User: What chemical problem does this site on a PadR family DNA-binding transcriptional regulator from Alicyclobacillaceae pose for a 63-residue minibinder?

Target: MAKDTSLPGKQNRHLPAFILLFLSKEDTHGGALWNRMNEMMPANWGIDSGAVYRVLRDLEERQCVTSYWNTEDTGPAKRIYHITPIGLDELKMWYEDICLRKKNLDFFIHEYESLNRIHEFNGETKE

Starting binder: SPEEEEIARAKQELRESADRVYKKKGFSAEEREFMIKDLLAQVDGMSAAEIRKFTEEIVKANQ

In silico complex, binder last:
């Protein structure tokens, strides 16, 4: 479902960054993380729930998060994730990476917007 | 492959075990279908042995 848009290079590169960010604010389960991701990006980048869980397993293997089964609520048992100090360090590295990428994207947007001046100049003879 | 067949069997075991414990806890068929779909997403990419261990955890956690 999430793949019905056509641009090549679809990647959830920053999925670990957002997962760590959300966990830095609140311990929670994978379903809630998936819901938060979808609320954040409903139009462009559908996120496969399997991808969320694969990232969580990778983060846990690398000790960036820990988890336990919460059985005290009235619903089904849920696996609760908690960010560790190692995970907070990785989150900072993601922040720095994202800042760098934002600069590159800002450059692209600026250069694209300058095309309006060129297009308007060339289109002037058509109107 | 024999490995893919074993994974499929482990996933079916998870499905059946989760349905049984959720039904016992009083969840509707619609609720159980949703919860089991989420469990199957949770084990995506796991080996059959890992899925079977996860199934044991689910049964234990929901008793």
């Amino acid at each position: 479902m999430a793949k019905d848009t056509s641009l090549p290079g679809k990647q959830n590169r920053h999925l670990p960054a957002f997962i760590l960010l959300f966990l830095s604010k609140e311990d929670t389960h994978g379903g809630a993380l998936w819901n938060r991701m979808n609320e954040m990006m409903p139009a462009n980048w559908g996120i496969d729930s399997g991808a969320v869980y694969r990232v969580l397993r990778d983060l846990e293997e690398r000790q960036c998060v820990t988890s336990y089964w919460n059985t005290e609520d009235t619903g089904p048992a849920k696996r609760i994730y908690h960010i560790t100090p190692i995970g907070l360090d990785e989150l900072k590295m993601w922040y720095e990476d994202i800042c760098l990428r934002k600069k590159n994207l800002d450059f692209f947007i600026h250069e694209y917007e300058s095309l309006n001046r060129i297009h308007e100049f060339n289109g002037e003879t058509k109107e | 492959s024999p490995e893919e067949e074993e994974i499929a069997r482990a996933k079916q075991e998870l499905r059946e075990s989760a349905d049984r414990v959720y039904k016992k806890k009083g969840f509707s068929a619609e609720e159980r279908e949703f919860m089991i779909k989420d469990l199957l997403a949770q084990v995506d990419g796991m080996s059959a042995a890992e899925i079977r261990k996860f199934t044991e955890e689910i049964v234990k956690a929901n008793q």

Advisor: A binder must cover exposed rings while satisfying nearby charges and backbone groups. The target presents Y53, R54 and R57 on a helix, W69, K78 and R79 on strands, and G75, P76 and A77 in a loop. All structures and outcomes here are computed predictions, untested by experiment. Each mutant is built on and compared with the reference, the best design so far.

User: What do the binder substitutions A41→R and E57→L do? A41 touches target S49 and Y53; E57 hydrogen-bonds to target W69 and pairs with R79.

Advisor: Predicted binding is reduced, so the start remains the reference. The mutant cannot be placed reliably. Crowding by arginine or loss of the salt bridge could be responsible.

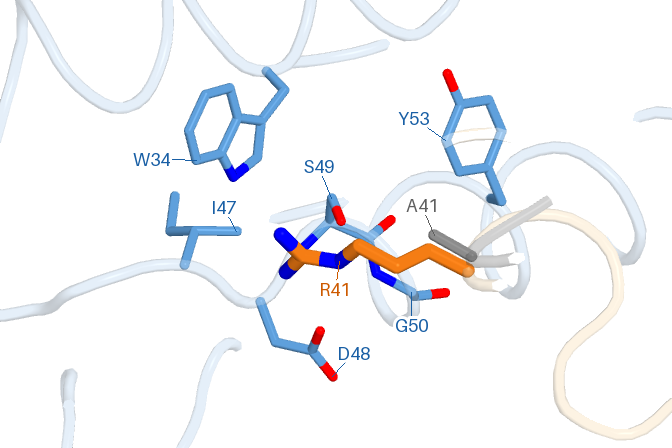
A41→R overlaid on the earlier pose near target S49, G50 and Y53, with the old side chain gray, the new one orange and target residues blue. These views use one predicted model apiece and draw its polar contacts as dashes; the text follows the consensus of the predictions, so the two can differ.

User: And F27→I, in the binder loop that rests against target G75 and P76?

Advisor: Predicted affinity rises, and this becomes the reference. I27 still touches P76, while binder K25 gains a hydrogen bond to the G75 backbone and binder E57 settles against target W69. The smaller side chain may let the target loop sit more favorably.

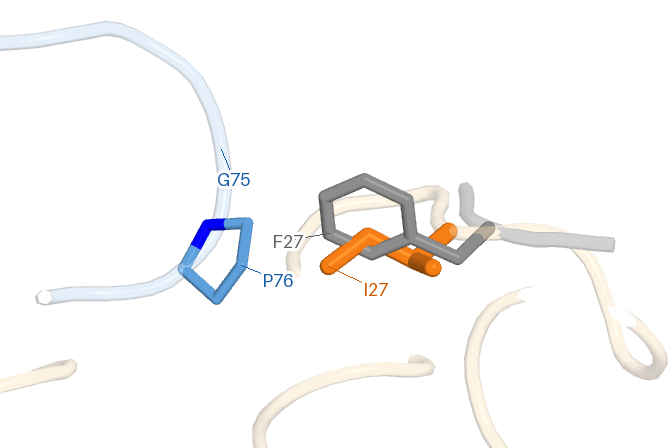
F27→I beside target G75 and P76.

User: What about D44→N with E57→I? Loop residue D44 pairs with target R54 and has a backbone hydrogen bond with target R57; E57 meets target W69 and R79.

Advisor: Predicted affinity falls sharply, and neither is kept. No dependable pose emerges. Both substitutions remove an acid that faces an arginine, so lost charge pairing is a plausible cause.

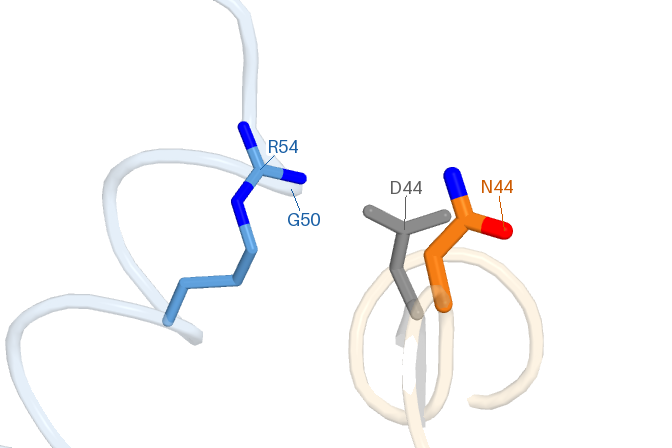
D44→N overlaid on the earlier pose, with target G50 and R54.

User: M35 in helix 2 touches target P76, and I58 in helix 3 touches target W69. How do M35→E and I58→F fare?

Advisor: Predicted binding is improved, and both enter the reference. E35 stays against P76 and adds a salt bridge to target K78. F58 contacts W69, though binder E57 loses its packing there. The new charge pair may explain the gain, but neither substitution is tested alone.

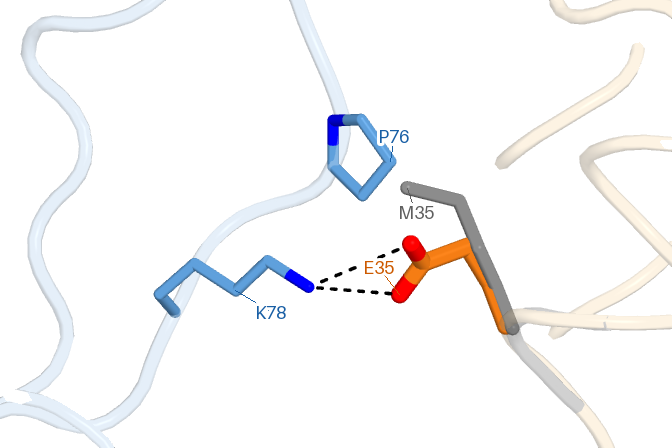
M35→E with target P76 and K78.

User: What happens with A41→H and M46→W? A41 lies against target S49 and Y53, and loop residue M46 against target R57.

Advisor: The pair reduces predicted binding and is dropped. H41 hydrogen-bonds to S49 and touches Y53, while W46 and binder E50 engage R57. However, binder Q42 and D44 lose their backbone hydrogen bonds with R57, and D44 its salt bridge to target R54. Added bulk probably disrupts this polar network.

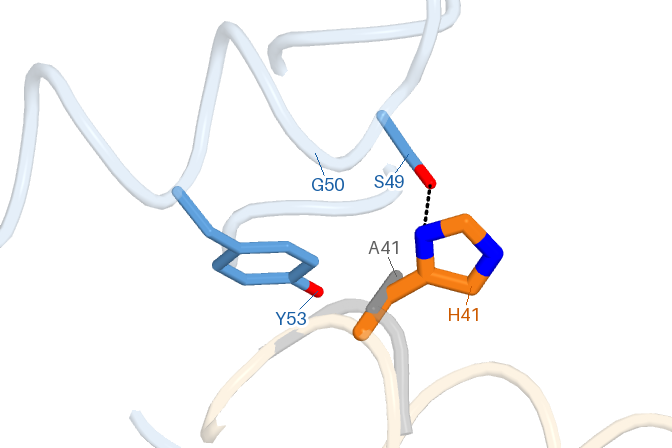
A41→H with target S49, G50 and Y53.

User: And F34→K with F58→A? F34 in helix 2 has no lasting target contact, while F58 leans on target W69.

Advisor: Predicted affinity rises greatly, making this the reference. K34 has no stable partner either, and A58 still touches W69. Binder I27, E31 and N62 gain contacts with target G75, P76 and A77, respectively. Less bulk at 58 may allow a closer fit, and lysine may suit position 34 better, but their contributions cannot be separated.

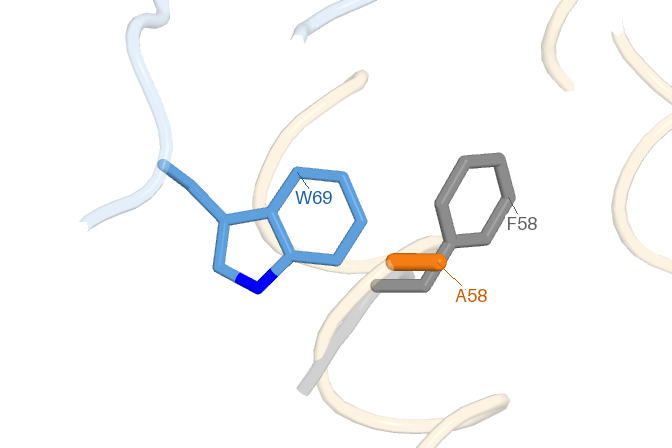
F58→A beside target W69.

User: What about K25→L and E35→R? K25 in helix 1 bonds to the target's G75 backbone, and E35 meets target P76 and K78.

Advisor: Predicted binding is greatly reduced, so the reference stands. Both new residues touch P76, but leucine cannot replace the hydrogen bond, and arginine puts positive charge near K78. Either could explain why the recently gained loop contacts disappear.

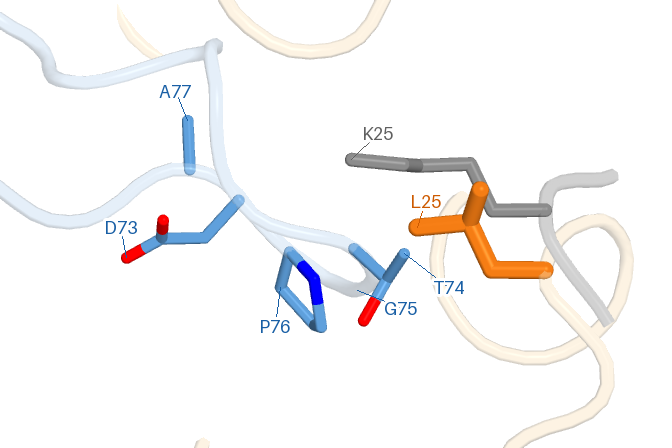
K25→L beside the target loop from D73 to A77.

User: Suppose K25→S comes with E57→V, altering the residues that meet target G75 and W69?

Advisor: There is a large fall in predicted affinity. V57 retains W69, but S25 only grazes target T74. Binder I27 and E31 leave the target loop, while V21, L39 and the A58 backbone make new contacts with it. Serine may be too short to hold the original arrangement.

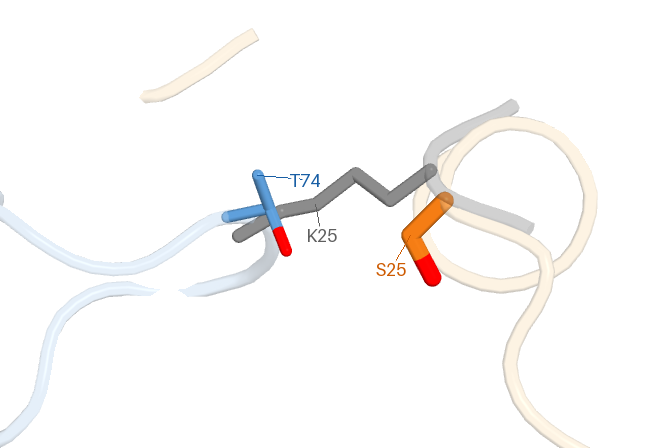
K25→S near target T74, with the old binder overlaid on the new pose.

User: How about K25→D with Q42→Y? K25 bonds to target G75; Q42 in helix 2 touches target Y53 and has a backbone hydrogen bond with R57.

Advisor: Predicted affinity drops steeply. Without a trustworthy pose, the explanation is tentative: aspartate cannot donate lysine's hydrogen bond, and tyrosine may crowd the target helix.

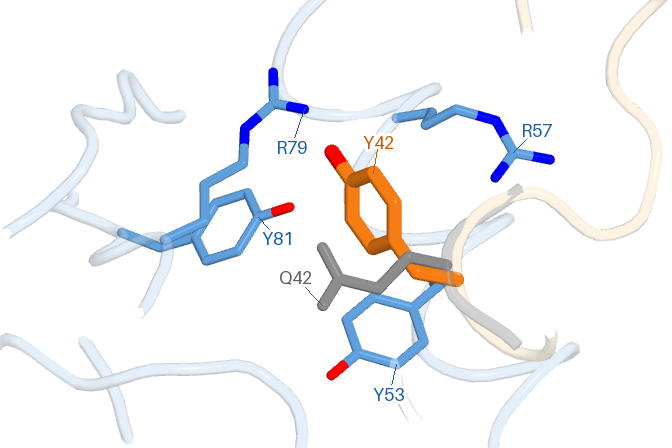
Q42→Y overlaid on the earlier pose, with target Y53, R57, R79 and Y81.

User: D38 in helix 2 hydrogen-bonds to target Y53, and both it and Q42 lie against that ring. What do D38→V and Q42→W do?

Advisor: They greatly reduce predicted binding. The binder adopts a different pose, with V38 against target W69 and R79. W42 contacts a patch including target V52, Y53 and L56 and hydrogen-bonds to Y81. These contacts apparently do not compensate for the original fit.

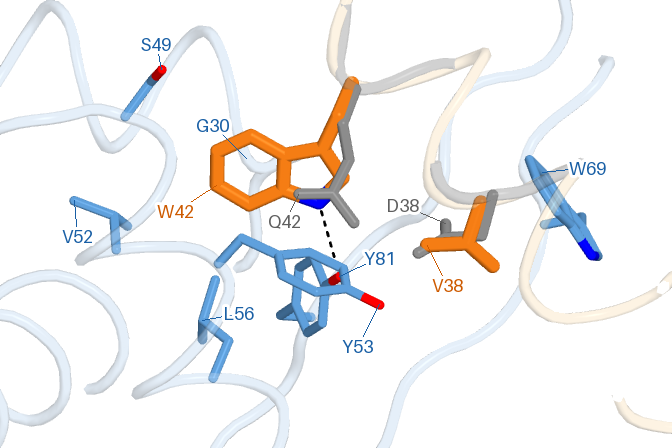
Q42→W and D38→V near target Y53, L56, W69 and Y81, with the old binder overlaid on the new pose.

User: And D38→T with E57→D, where the old residues meet target Y53 and W69, respectively?

Advisor: Predicted affinity falls. Each new residue only brushes its ring, and the hydrogen bond to Y53 is gone. Both side chains probably lack the necessary reach.

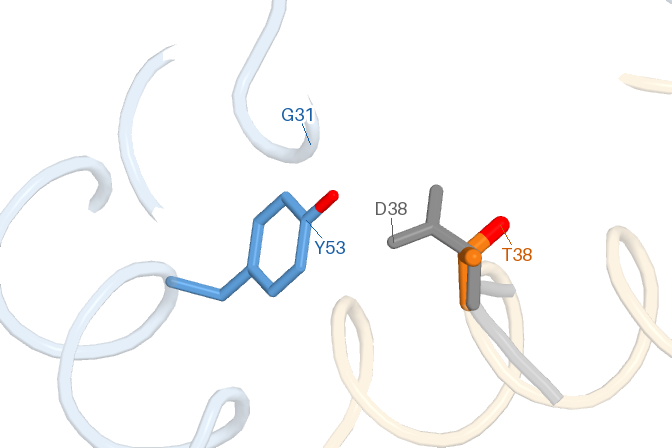
D38→T with target G31 and Y53.

User: What does A41→S do alone, at the contact with target S49 and Y53?

Advisor: Predicted binding is essentially unchanged, and the reference keeps alanine. Serine preserves both contacts and adds a hydrogen bond to S49, which may merely repay the cost of taking its hydroxyl out of water.

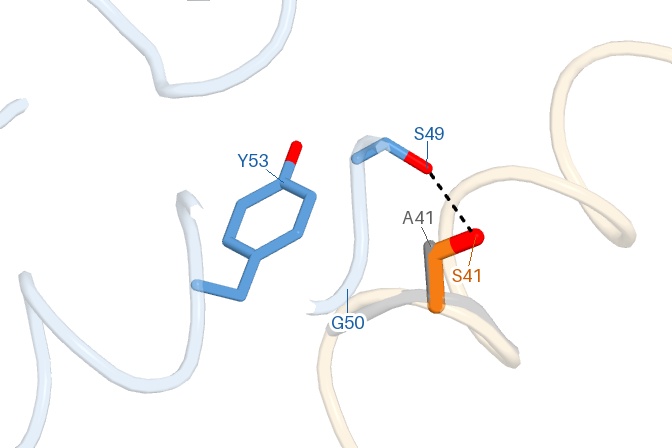
A41→S with target S49, G50 and Y53.

User: N62 in helix 3 touches target A77 and hydrogen-bonds to its backbone. What about N62→F?

Advisor: This mutant has far lower predicted affinity. Phenylalanine still touches A77 but cannot make the hydrogen bond, and binder K25 also loses its bond to target G75. This suggests that the loop needs polar partners for its backbone.

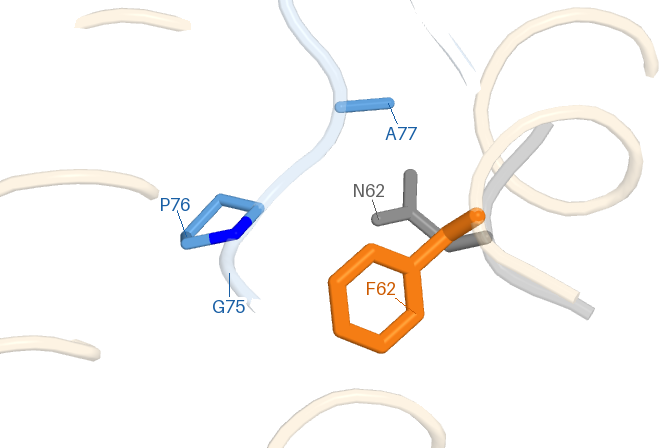
N62→F with target G75, P76 and A77.

User: And E31→V, where helix 2 meets target P76?

Advisor: Predicted affinity holds about level, so E31 stays. Valine also touches P76, suggesting that this contact needs no charge.

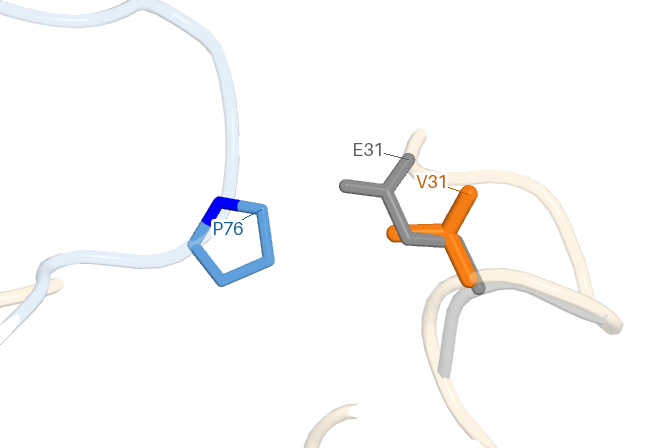
E31→V beside target P76.

User: E57 and A58 both rest against target W69. How do E57→L and A58→L fare?

Advisor: Predicted binding is reduced. Both leucines still touch W69, so the contacts do not explain the loss. A preference for less bulk at 58 is possible but is not isolated here.

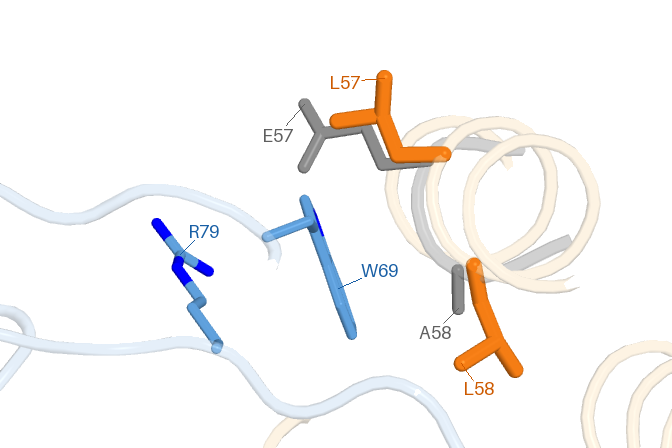
E57→L and A58→L with target W69 and R79.

User: What about E35→Y with A61→I? E35 meets target P76 and K78, and A61 in helix 3 touches target W69.

Advisor: Together they lower predicted affinity. I61 extends to target T71 and A77, and binder E57 gains a hydrogen bond to W69. Y35 retains P76 but loses the salt bridge, while binder K25 and I27 release target G75 and binder E31 releases P76. Those losses seem to outweigh the additions.

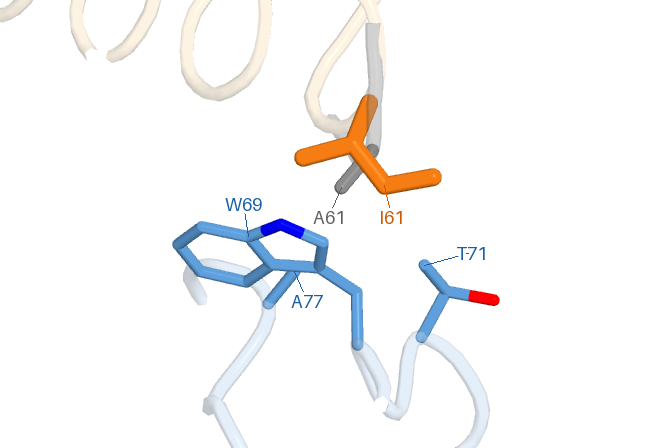
A61→I with target W69, T71 and A77.

User: And E31→Q, at the contact with target P76?

Advisor: Predicted binding is about the same, and the reference is retained. Glutamine keeps the contact, as valine does, so this position appears tolerant.

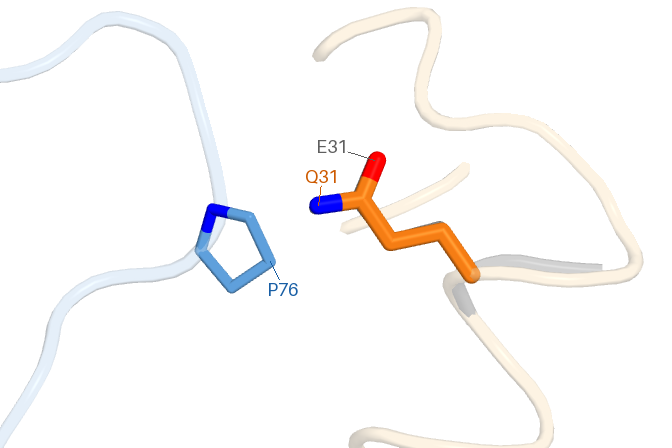
E31→Q beside target P76.

User: Which design is best overall?

Advisor: It carries F27→I, F34→K, M35→E and I58→A, the last by way of phenylalanine. Its predicted binding is greatly improved over the start, and its interface is modelled with confidence.

Final binder: SPEEEEIARAKQELRESADRVYKKKGISAEEREKEIKDLLAQVDGMSAAEIRKFTEEAVKANQ

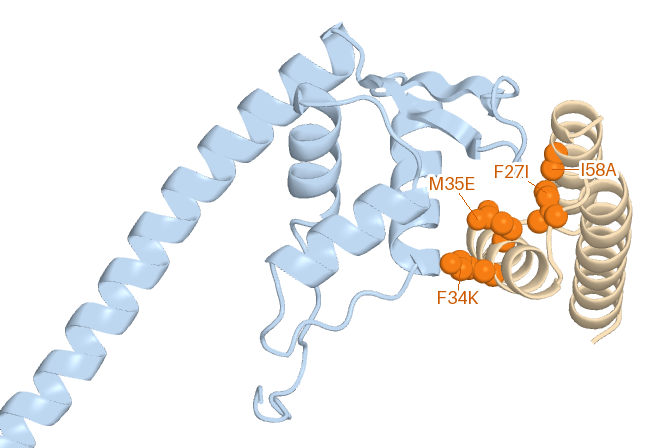
The final complex, with the target pale blue, the binder pale orange and side chains that differ from the start as orange spheres.

User: What does this target want from a binder?

Advisor: At the target loop, the predictions favor hydrogen bonds from binder K25 and N62 to the G75 and A77 backbone. Binder Y22, I27 and E35 surround P76, with E35 also pairing with target K78. Single substitutions support isoleucine over phenylalanine at 27 and asparagine over phenylalanine at 62, while 31 accepts glutamate, valine or glutamine.

Along the target helix, they favor binder D38 and Q42 against Y53, alanine or serine at 41, and acidic D44 facing R54. Target W69 is covered by binder F54, E57 and the small A58 and A61. Most of these preferences are less certain because they come from paired substitutions, and Y22 and F54 are never varied.

The predictions argue against bulk at binder positions 41, 42, 58 and 61, positive charge near target K78, and trading hydrogen bonds or salt bridges for extra hydrophobic contact.